# A nanobody against a helix-and-strand surface of an SDR oxidoreductase

The binder covers a patch of a bacterial SDR family NAD(P)-dependent oxidoreductase where an exposed β-strand runs between two helices. It is a 122-residue nanobody, numbered sequentially rather than by an antibody scheme. All structures are computed, and every binding outcome is a prediction from a modeled interface, not a measurement.

Target sequence: MSRIFISGSSTGLGLMAAELLVQQGHQVVLHARNANRAEEAHRALPQAEAVVVGDLETIEGARQTALRVNALGRFDAVIHNAAVGYNEAYRVTRDGLPHVFAINTLSAYILTAVIERPHRLVYLSSGMHHHARANLDDILWRKRRWNGADAYAESKLHDAMLAFALARRWRDVRSNSLEPGWVPTKMGGPHAPDNMDQAHLTQAWLAASVILRLT

Starting binder sequence: EVQLVESGGGLVQPGGSLRLSCAASGFSNSPYTMAWYRQAPGKGRELVAGIDKREKMNYADSVKGRFTISRDNAKNTLYLQMNSLRPEDTAVYYCAALNEEVGPRVIIDLYWGQGTLVTVSS

Predicted structure:
């Protein structure tokens, strides 16, 4: 039995992974961006230990989320799953940052830095990052035309970079990136539900590997 | 209204001890999850110790074996016994409690006390 926190887990892949981990006997703490989403998540998975509310779009929101998580104690695993997708229009947050970067990259960094170190970190990346550059010298998108797919791909490269950096910096922590795109390598037509099922199984497997000692 | 009032901070020499108290009022449910945080000058606020509804305790690695969290449910008071104090323990210590405004398992915020200063110095 492990205790696991999953960001962005009120719906989608995060909730599906949480459901599987609960079925396997793990304690899971969910995360939702607001109280309404948190009520929905609680109803969808009443066996979850708790649902932490926090808006990851802002620096302060990410910091407050981490403090709320820490009040529950230390976790065996933290899964950084929260993200916005690749079809986002250009939008700037209250902190003056493109929202794709703020949510997909910066919030993961802030949560990592503030949440008490778990035994295992999982960062959701994407196969799209293989063709991306980090572009850290133009985070604000002032030197190029906005492209939502490029911004998303870059943010997922940032998440993979964070996973590698933490694996080196925190030698007592197992840090991995996970690409949900492993499922799209199946060439079988439009099997989105099957692809979604496979993606959350991989998330749950990596999170639980702390207990199973998968190497 | 929920209120958390810390006391017991002060100046102490290295190796000394202090006991912090946090008087809690205004909660409708008991027991509840509470914690001590601290913020050193120029640093972010960090967890020191926590105690959950089932009396399970957790500690930051930097304080394990030196600090003990405890609670008196009859007095609604949270304690932090701090032994073998070091200069790096110098900080403002904050009492915190979980805000469970939406159902018993949804966490919206933390209620905070005003903080009490602990200075460990010769």
């Amino acid at each position: 039995m492990s205790r696991i926190f999953i960001s962005g887990s009120s719906t989608g892949l995060g909730l599906m992974a949480a459901e599987l981990l609960v079925q396997q006997g793990h304690q899971v703490v969910l995360h939702a961006r607001n109280a309404n989403r948190a009520e929905e998540a609680h109803r969808a998975l009443p066996q979850a230990e708790a649902v932490v509310v926090g808006d990851l779009e802002t620096i302060e929101g990410a910091r407050q989320t981490a403090l709320r998580v820490n009040a529950l104690g230390r976790f065996d695993a933290v899964i950084h799953n929260a993200a916005v997708g690749y079809n986002e229009a250009y939008r700037v947050t209250r902190d003056g940052l493109p929202h794709v970067f703020a949510i997909n990259t910066l919030s993961a960094y802030i949560l990592t830095a503030v949440i008490e170190r778990p035994h295992r970190l999982v960062y959701l990346s994407s196969g799209m990052h293989h063709h991306a550059r980090a572009n850290l010298d133009d985070i604000l998108w002032r030197k190029r035309r906005w492209n939502g797919a490029d911004a998303y791909a870059e943010s997922k490269l940032h998440d993979a970079m964070l996973a590698f950096a933490l694996a080196r910096r925190w030698r007592d922590v197992r840090s991995n990136s996970l690409e949900p795109g492993w499922v799209p390598t199946k060439m079988g037509g439009p099997h989105a539900p099957d692809n979604m099922d496979q993606a959350h199984l991989t998330q749950a497997w990596l999170a639980a590997s702390v207990i199973l000692r998968l190497t | 209204e929920v209120q958390l009032v810390e006391s017991g901070g002060g100046l102490v020499q290295p190796g000394g001890s202090l006991r912090l108290s946090c008087a809690a009022s205004g909660f409708s449910n008991s027991p509840y999850t509470m914690a001590w945080y601290r913020q050193a000058p120029g640093k972010g606020r960090e967890l020191v110790a926590g105690i959950d509804k089932r009396e399970k305790m957790n500690y930051a690695d930097s304080v394990k074996g030196r600090f003990t969290i405890s609670r008196d449910n009859a007095k609604n008071t949270l304690y932090l016994q701090m032994n073998s104090l070091r200069p790096e323990d110098t900080a403002v210590y904050y009492c915190a409690a979980l805000n469970e405004e939406v159902g018993p398992r949804v966490i919206i915020d933390l209620y905070w006390g005003q903080g009490t200063l602990v200075t460990v110095s010769s």

The target's strand, Val51 to Val53, pairs with the binder's CDR3 backbone at Arg105 and Ile107. One flanking helix presents Ala38, Glu39 and His42. The other presents Leu67, Arg68, Asn70, Ala71 and Leu72, and meets both CDR3 and the binder's framework. Each mutant is made from, and compared with, the best design so far, called the template.

## CDR3 along the exposed strand

When I107T+I108V is applied, contact with the target is predicted to weaken sharply. In the template, Ile107 makes backbone hydrogen bonds with target Val51 and Val53 and rests against Val52 and Leu72, while binder Ile108 touches target Val53 and has a backbone hydrogen bond to Arg68. The mutant has no reliable bound pose. Both substitutions remove nonpolar surface that may shelter the strand pairing, though their effects cannot be separated.

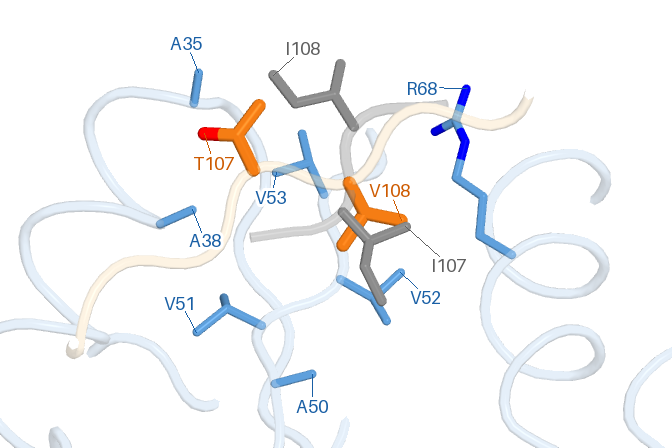
I107T+I108V laid onto the template's pose near target Val51, Val52, Val53 and Arg68, with old side chains gray, new ones orange and target residues blue. Throughout, dashed lines are the polar contacts of just the one model drawn; the discussion ignores those that don't recur across predictions.

The predicted outcome of R105S is no real change in binding. Binder Arg105 hydrogen-bonds to the backbone of target Ala48, whereas serine reaches the backbone of Glu49 and lies against Ala50. Both keep the main-chain bond with target Val51, which suggests that the long, charged side chain is dispensable. The template keeps arginine.

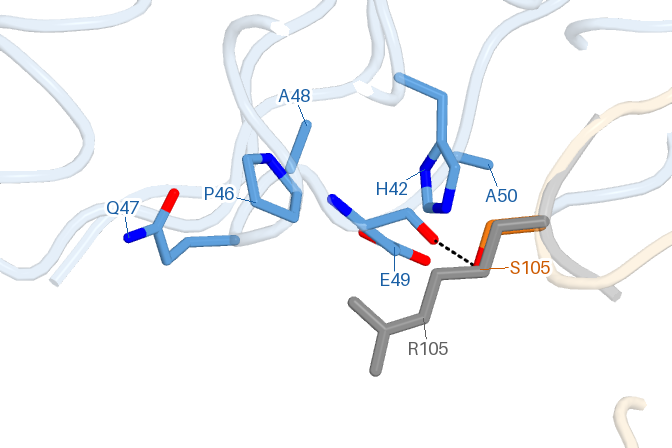
R105S beside target Ala48, Glu49 and Ala50.

With N58E+R105V, modeled binding suffers badly. Asn58 in the binder's CDR2 normally sits against target Gly73, and Arg105 bonds to target Ala48 and Val51, but the mutant cannot be placed with confidence. Glutamate adds a charge beside a target loop, and valine has no side-chain hydrogen bond to offer. Either could be responsible.

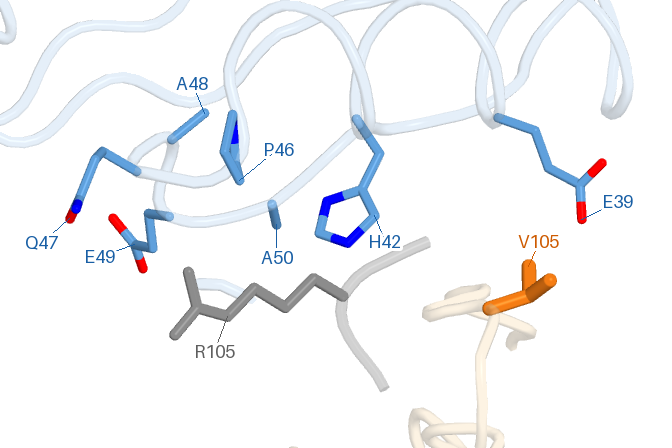
R105V laid onto the template's pose, near target His42, Ala48, Glu49 and Ala50.

When introduced into this binder, V106L+D109P is expected to impair binding severely. The template's Val106 contacts target Ala38, and its Asp109 forms a salt bridge with target Arg68. No dependable pose remains. Leucine may crowd the helix, while proline removes the charge and restricts the binder's backbone.

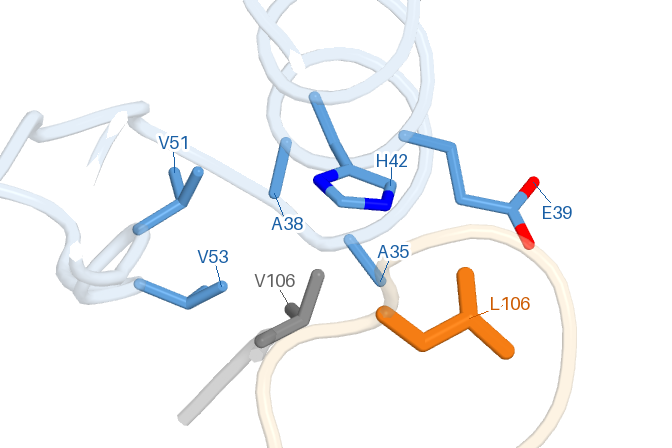
V106L superimposed on the template's pose, near target Ala38, His42, Val51 and Val53.

Carrying I108W+L110R, the binder is predicted to bind far worse than the template. Binder Ile108 lies on target Val53, and Leu110 on target Leu67 and Arg68, whereas the mutant's placement is uncertain. Tryptophan may be too bulky, and arginine would put a positive charge next to Arg68 in place of a nonpolar contact.

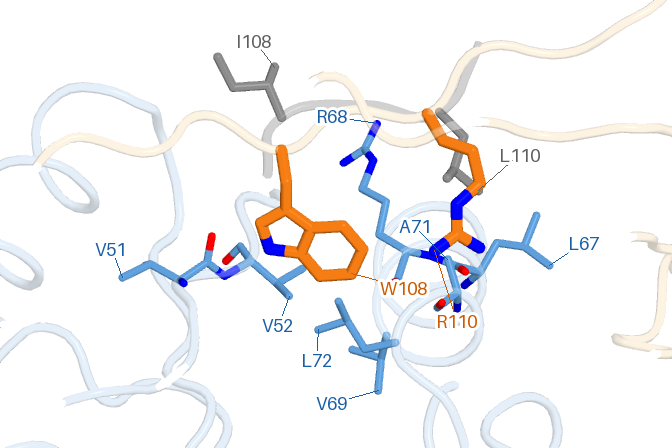
I108W+L110R laid onto the template's pose, near target Val52, Leu67, Arg68 and Leu72.

Computed binding with V106W+D109Q worsens greatly. The contacts with target Ala38 and Arg68 are again at stake, and no credible complex emerges. An indole needs much more room than valine, and glutamine can hydrogen-bond but cannot form a salt bridge. The starting design remains the template.

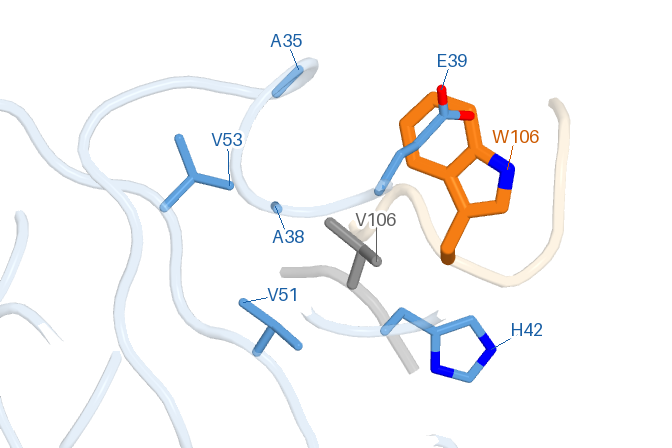
V106W superimposed on the template's pose, near target Ala35, Ala38, Glu39 and His42.

## The CDR3 turn and CDR1

When G103S+R105Y is applied, modeled contact with the target strengthens greatly. Binder Gly103 has no steady contact, while serine just grazes target Glu39. Tyr105 gives up the bond to target Ala48, lies against His42 and keeps the backbone pairing with Val51. Elsewhere, binder Ile107 loses touch with target Leu72. Ring packing and a less flexible turn are both plausible contributors, but neither substitution is tested alone. This mutant becomes the template.

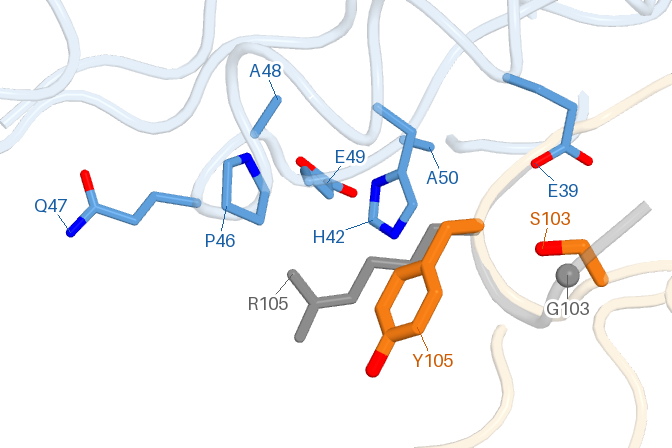
G103S+R105Y with target Glu39, His42 and Ala48.

The predicted outcome of Y32N is a large loss of binding. Tyr32 in the binder's CDR1 has no lasting contact with the target, yet the mutant lacks a reliable pose. The contacts do not explain this, although the ring might support the binder's own loops.

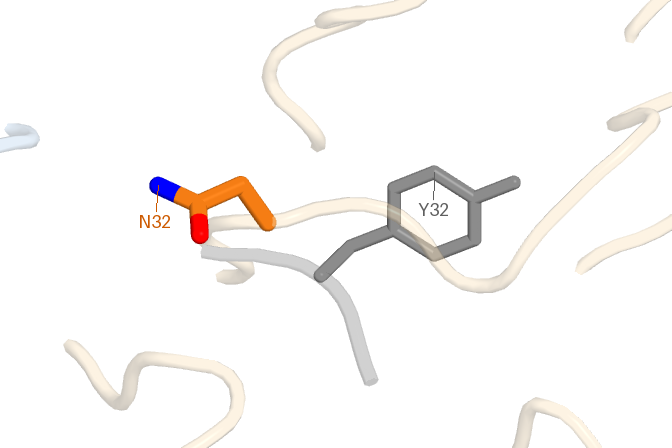
Y32N, with no target residue close enough to be drawn.

## Binder residues around the His42 helix

With Y105N+V106K, computed binding suffers heavily. The template sets Tyr105 against target His42 and Val106 against Ala38, and the mutant has no trustworthy pose to compare. Lysine would bring a long, charged side chain to a largely nonpolar spot, but this pair alone cannot show which substitution is costly.

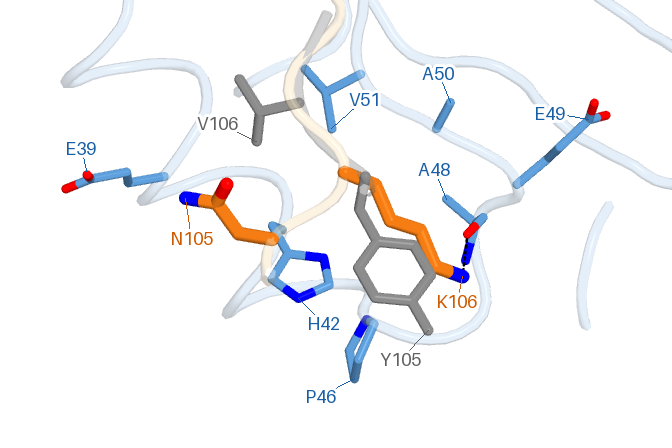
Y105N+V106K near target Glu39, His42, Ala50 and Val51.

When introduced into the template, Y105S+V106G is expected to impair binding greatly. The side chains that meet target His42 and Ala38 are both cut back, and the binder finds no convincing position. Serine at 105 is tolerated in the starting design, so suspicion falls more on glycine, which removes packing surface and loosens the backbone.

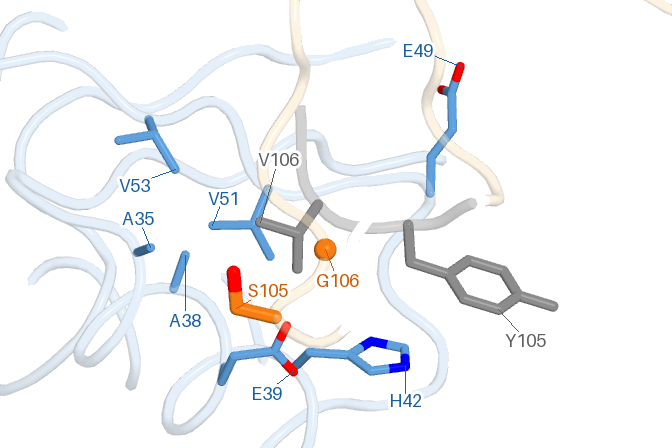
Y105S+V106G laid onto the template's pose, near target Ala38, His42 and Val51.

Carrying V106T, the binder is predicted to bind far worse than the template. Valine sits against target Ala38, whereas threonine only brushes Ala38, Val51 and Val53. Binder Ile107 gains a contact with target Arg68, which evidently does not compensate. Threonine has nearly the shape of valine, with a hydroxyl in place of a methyl, so the loss suggests that this position needs nonpolar character as well as a suitable size.

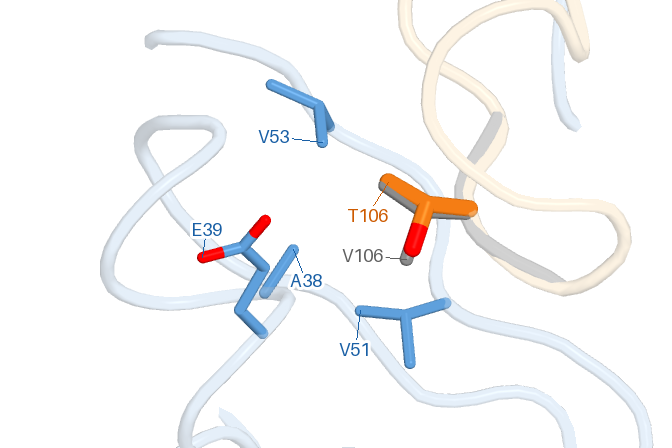
V106T among target Ala38, Glu39, Val51 and Val53.

Modeled binding with P104N worsens markedly. Neither residue at binder position 104 holds a steady contact with the target, and the one change elsewhere, Ile107 regaining target Leu72, does not account for a loss. Proline may help to shape the turn that leads into the paired strand.

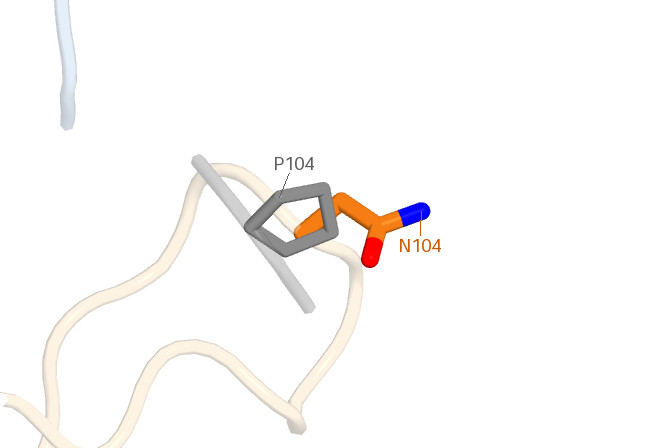
P104N, with no target residue near enough to be shown.

When V106G is applied, contact with the target is predicted to weaken drastically. The side chain that meets target Ala38 is gone, and no reliable pose is found. Here binder Tyr105 is intact, so glycine at 106 is enough by itself to produce a large loss, as seen with Y105S+V106G.

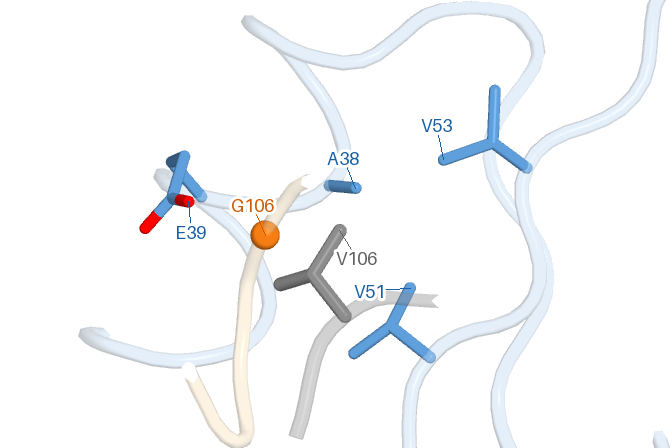
V106G superimposed on the template's pose, near target Ala38, Val51 and Val53.

The computed outcome of P104D is a large loss of binding. Binder Pro104 has no steady target contact to lose, yet the aspartate mutant cannot be placed with confidence. Both a neutral and an acidic replacement fare badly, which fits a conformational role for proline better than an effect of charge alone.

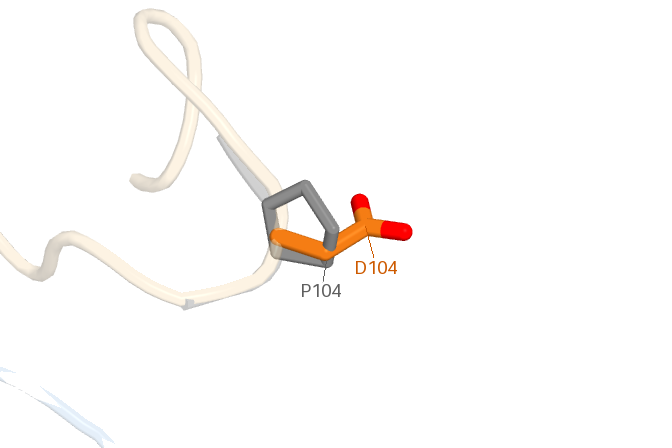
P104D, with no target residue within drawing distance.

## The paired strand and its flanks

With T33F+I108W, predicted binding suffers severely. In the template, CDR1 Thr33 lightly touches target Ala71, and Ile108 has a backbone hydrogen bond to target Arg68. The mutant has no dependable pose. Both mutants containing I108W do poorly, which hints at too much bulk, but each carries a second substitution that could also be responsible.

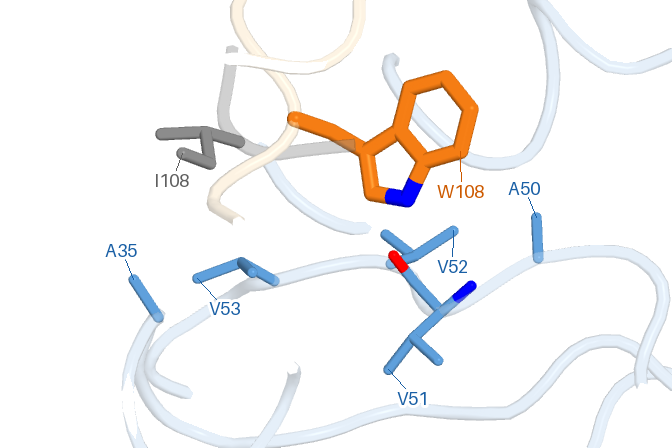
I108W laid onto the template's pose, near target Val51, Val52 and Val53.

When introduced into this binder, Y105F+D109P is expected to impair binding sharply. The template's Tyr105 lies on target His42 and its Asp109 pairs with Arg68, while the mutant yields no credible complex. Phenylalanine keeps the ring and loses only a hydroxyl. Proline, present in an earlier losing pair too, is therefore the likelier cause, though it is never isolated.

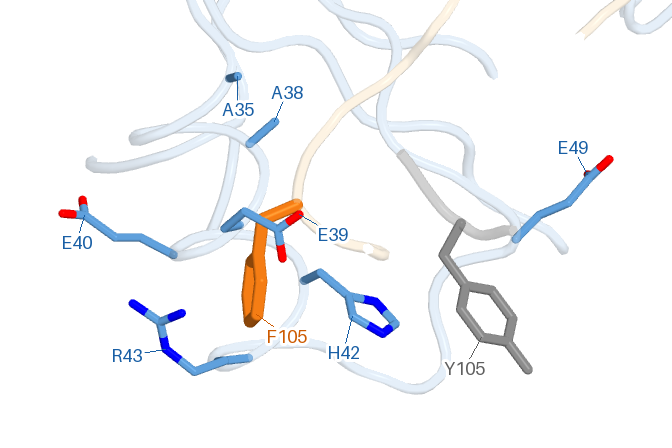
Y105F superimposed on the template's pose, near target Glu39, His42 and Arg43.

Carrying Y105N, the binder is predicted to bind better than the template. Asparagine leaves target His42 and settles against Ala50, keeping the backbone bond with Val51. Binder Val106 exchanges target Ala38 for His42, and Ile107 regains target Leu72. The smaller residue may let this stretch of CDR3 seat more favorably. The result also points to lysine as the main liability in Y105N+V106K. Y105N is carried forward.

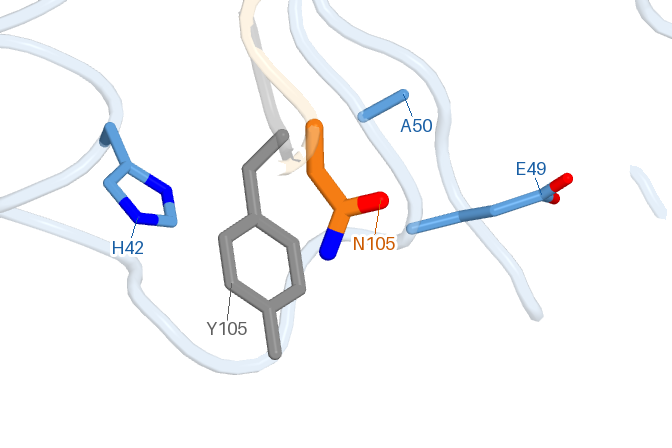
Y105N beside target His42, Glu49 and Ala50.

## The whole interface

The best design of the series differs from the start by G103S+R105N. It is predicted to bind far better than the start, and its interface is modeled with confidence.

Final binder sequence: EVQLVESGGGLVQPGGSLRLSCAASGFSNSPYTMAWYRQAPGKGRELVAGIDKREKMNYADSVKGRFTISRDNAKNTLYLQMNSLRPEDTAVYYCAALNEEVSPNVIIDLYWGQGTLVTVSS

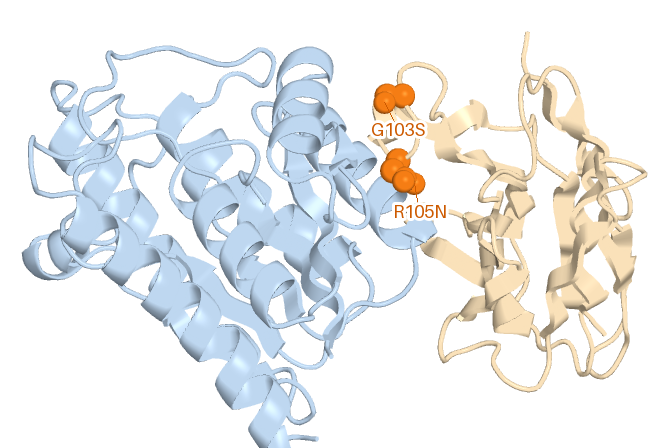
The final complex, with the target pale blue, the binder pale orange and the side chains that differ from the start as orange spheres.

The predictions favor a CDR3 that pairs with the target's exposed strand, through backbone bonds from binder positions 105 and 107 to target Val51 and from 107 to Val53. Nonpolar binder side chains surround this pairing: Val106 on target His42, Ile107 on Val52 and Leu72, Leu98 on Ala71 and Leu72, and Leu110 on Leu67 and Arg68. The framework adds Tyr37 and Trp112 against target Leu67, Leu47 against Asn70 and a salt bridge from Asp61 to Arg74, although no mutant tests these.

Position 105 accepts several side chains that can hydrogen-bond, with asparagine alongside Ser103 ranking highest. Position 106 favors compact, nonpolar valine, and threonine, glycine and probably lysine should be avoided there. Binder Pro104 and Tyr32 are worth keeping even without steady target contacts. On the weaker evidence of paired substitutions, the predictions also disfavor trimming Ile107 and Ile108, adding bulk at 106 or 108, placing arginine at 110, and replacing Asp109, although its salt bridge is not among the final contacts.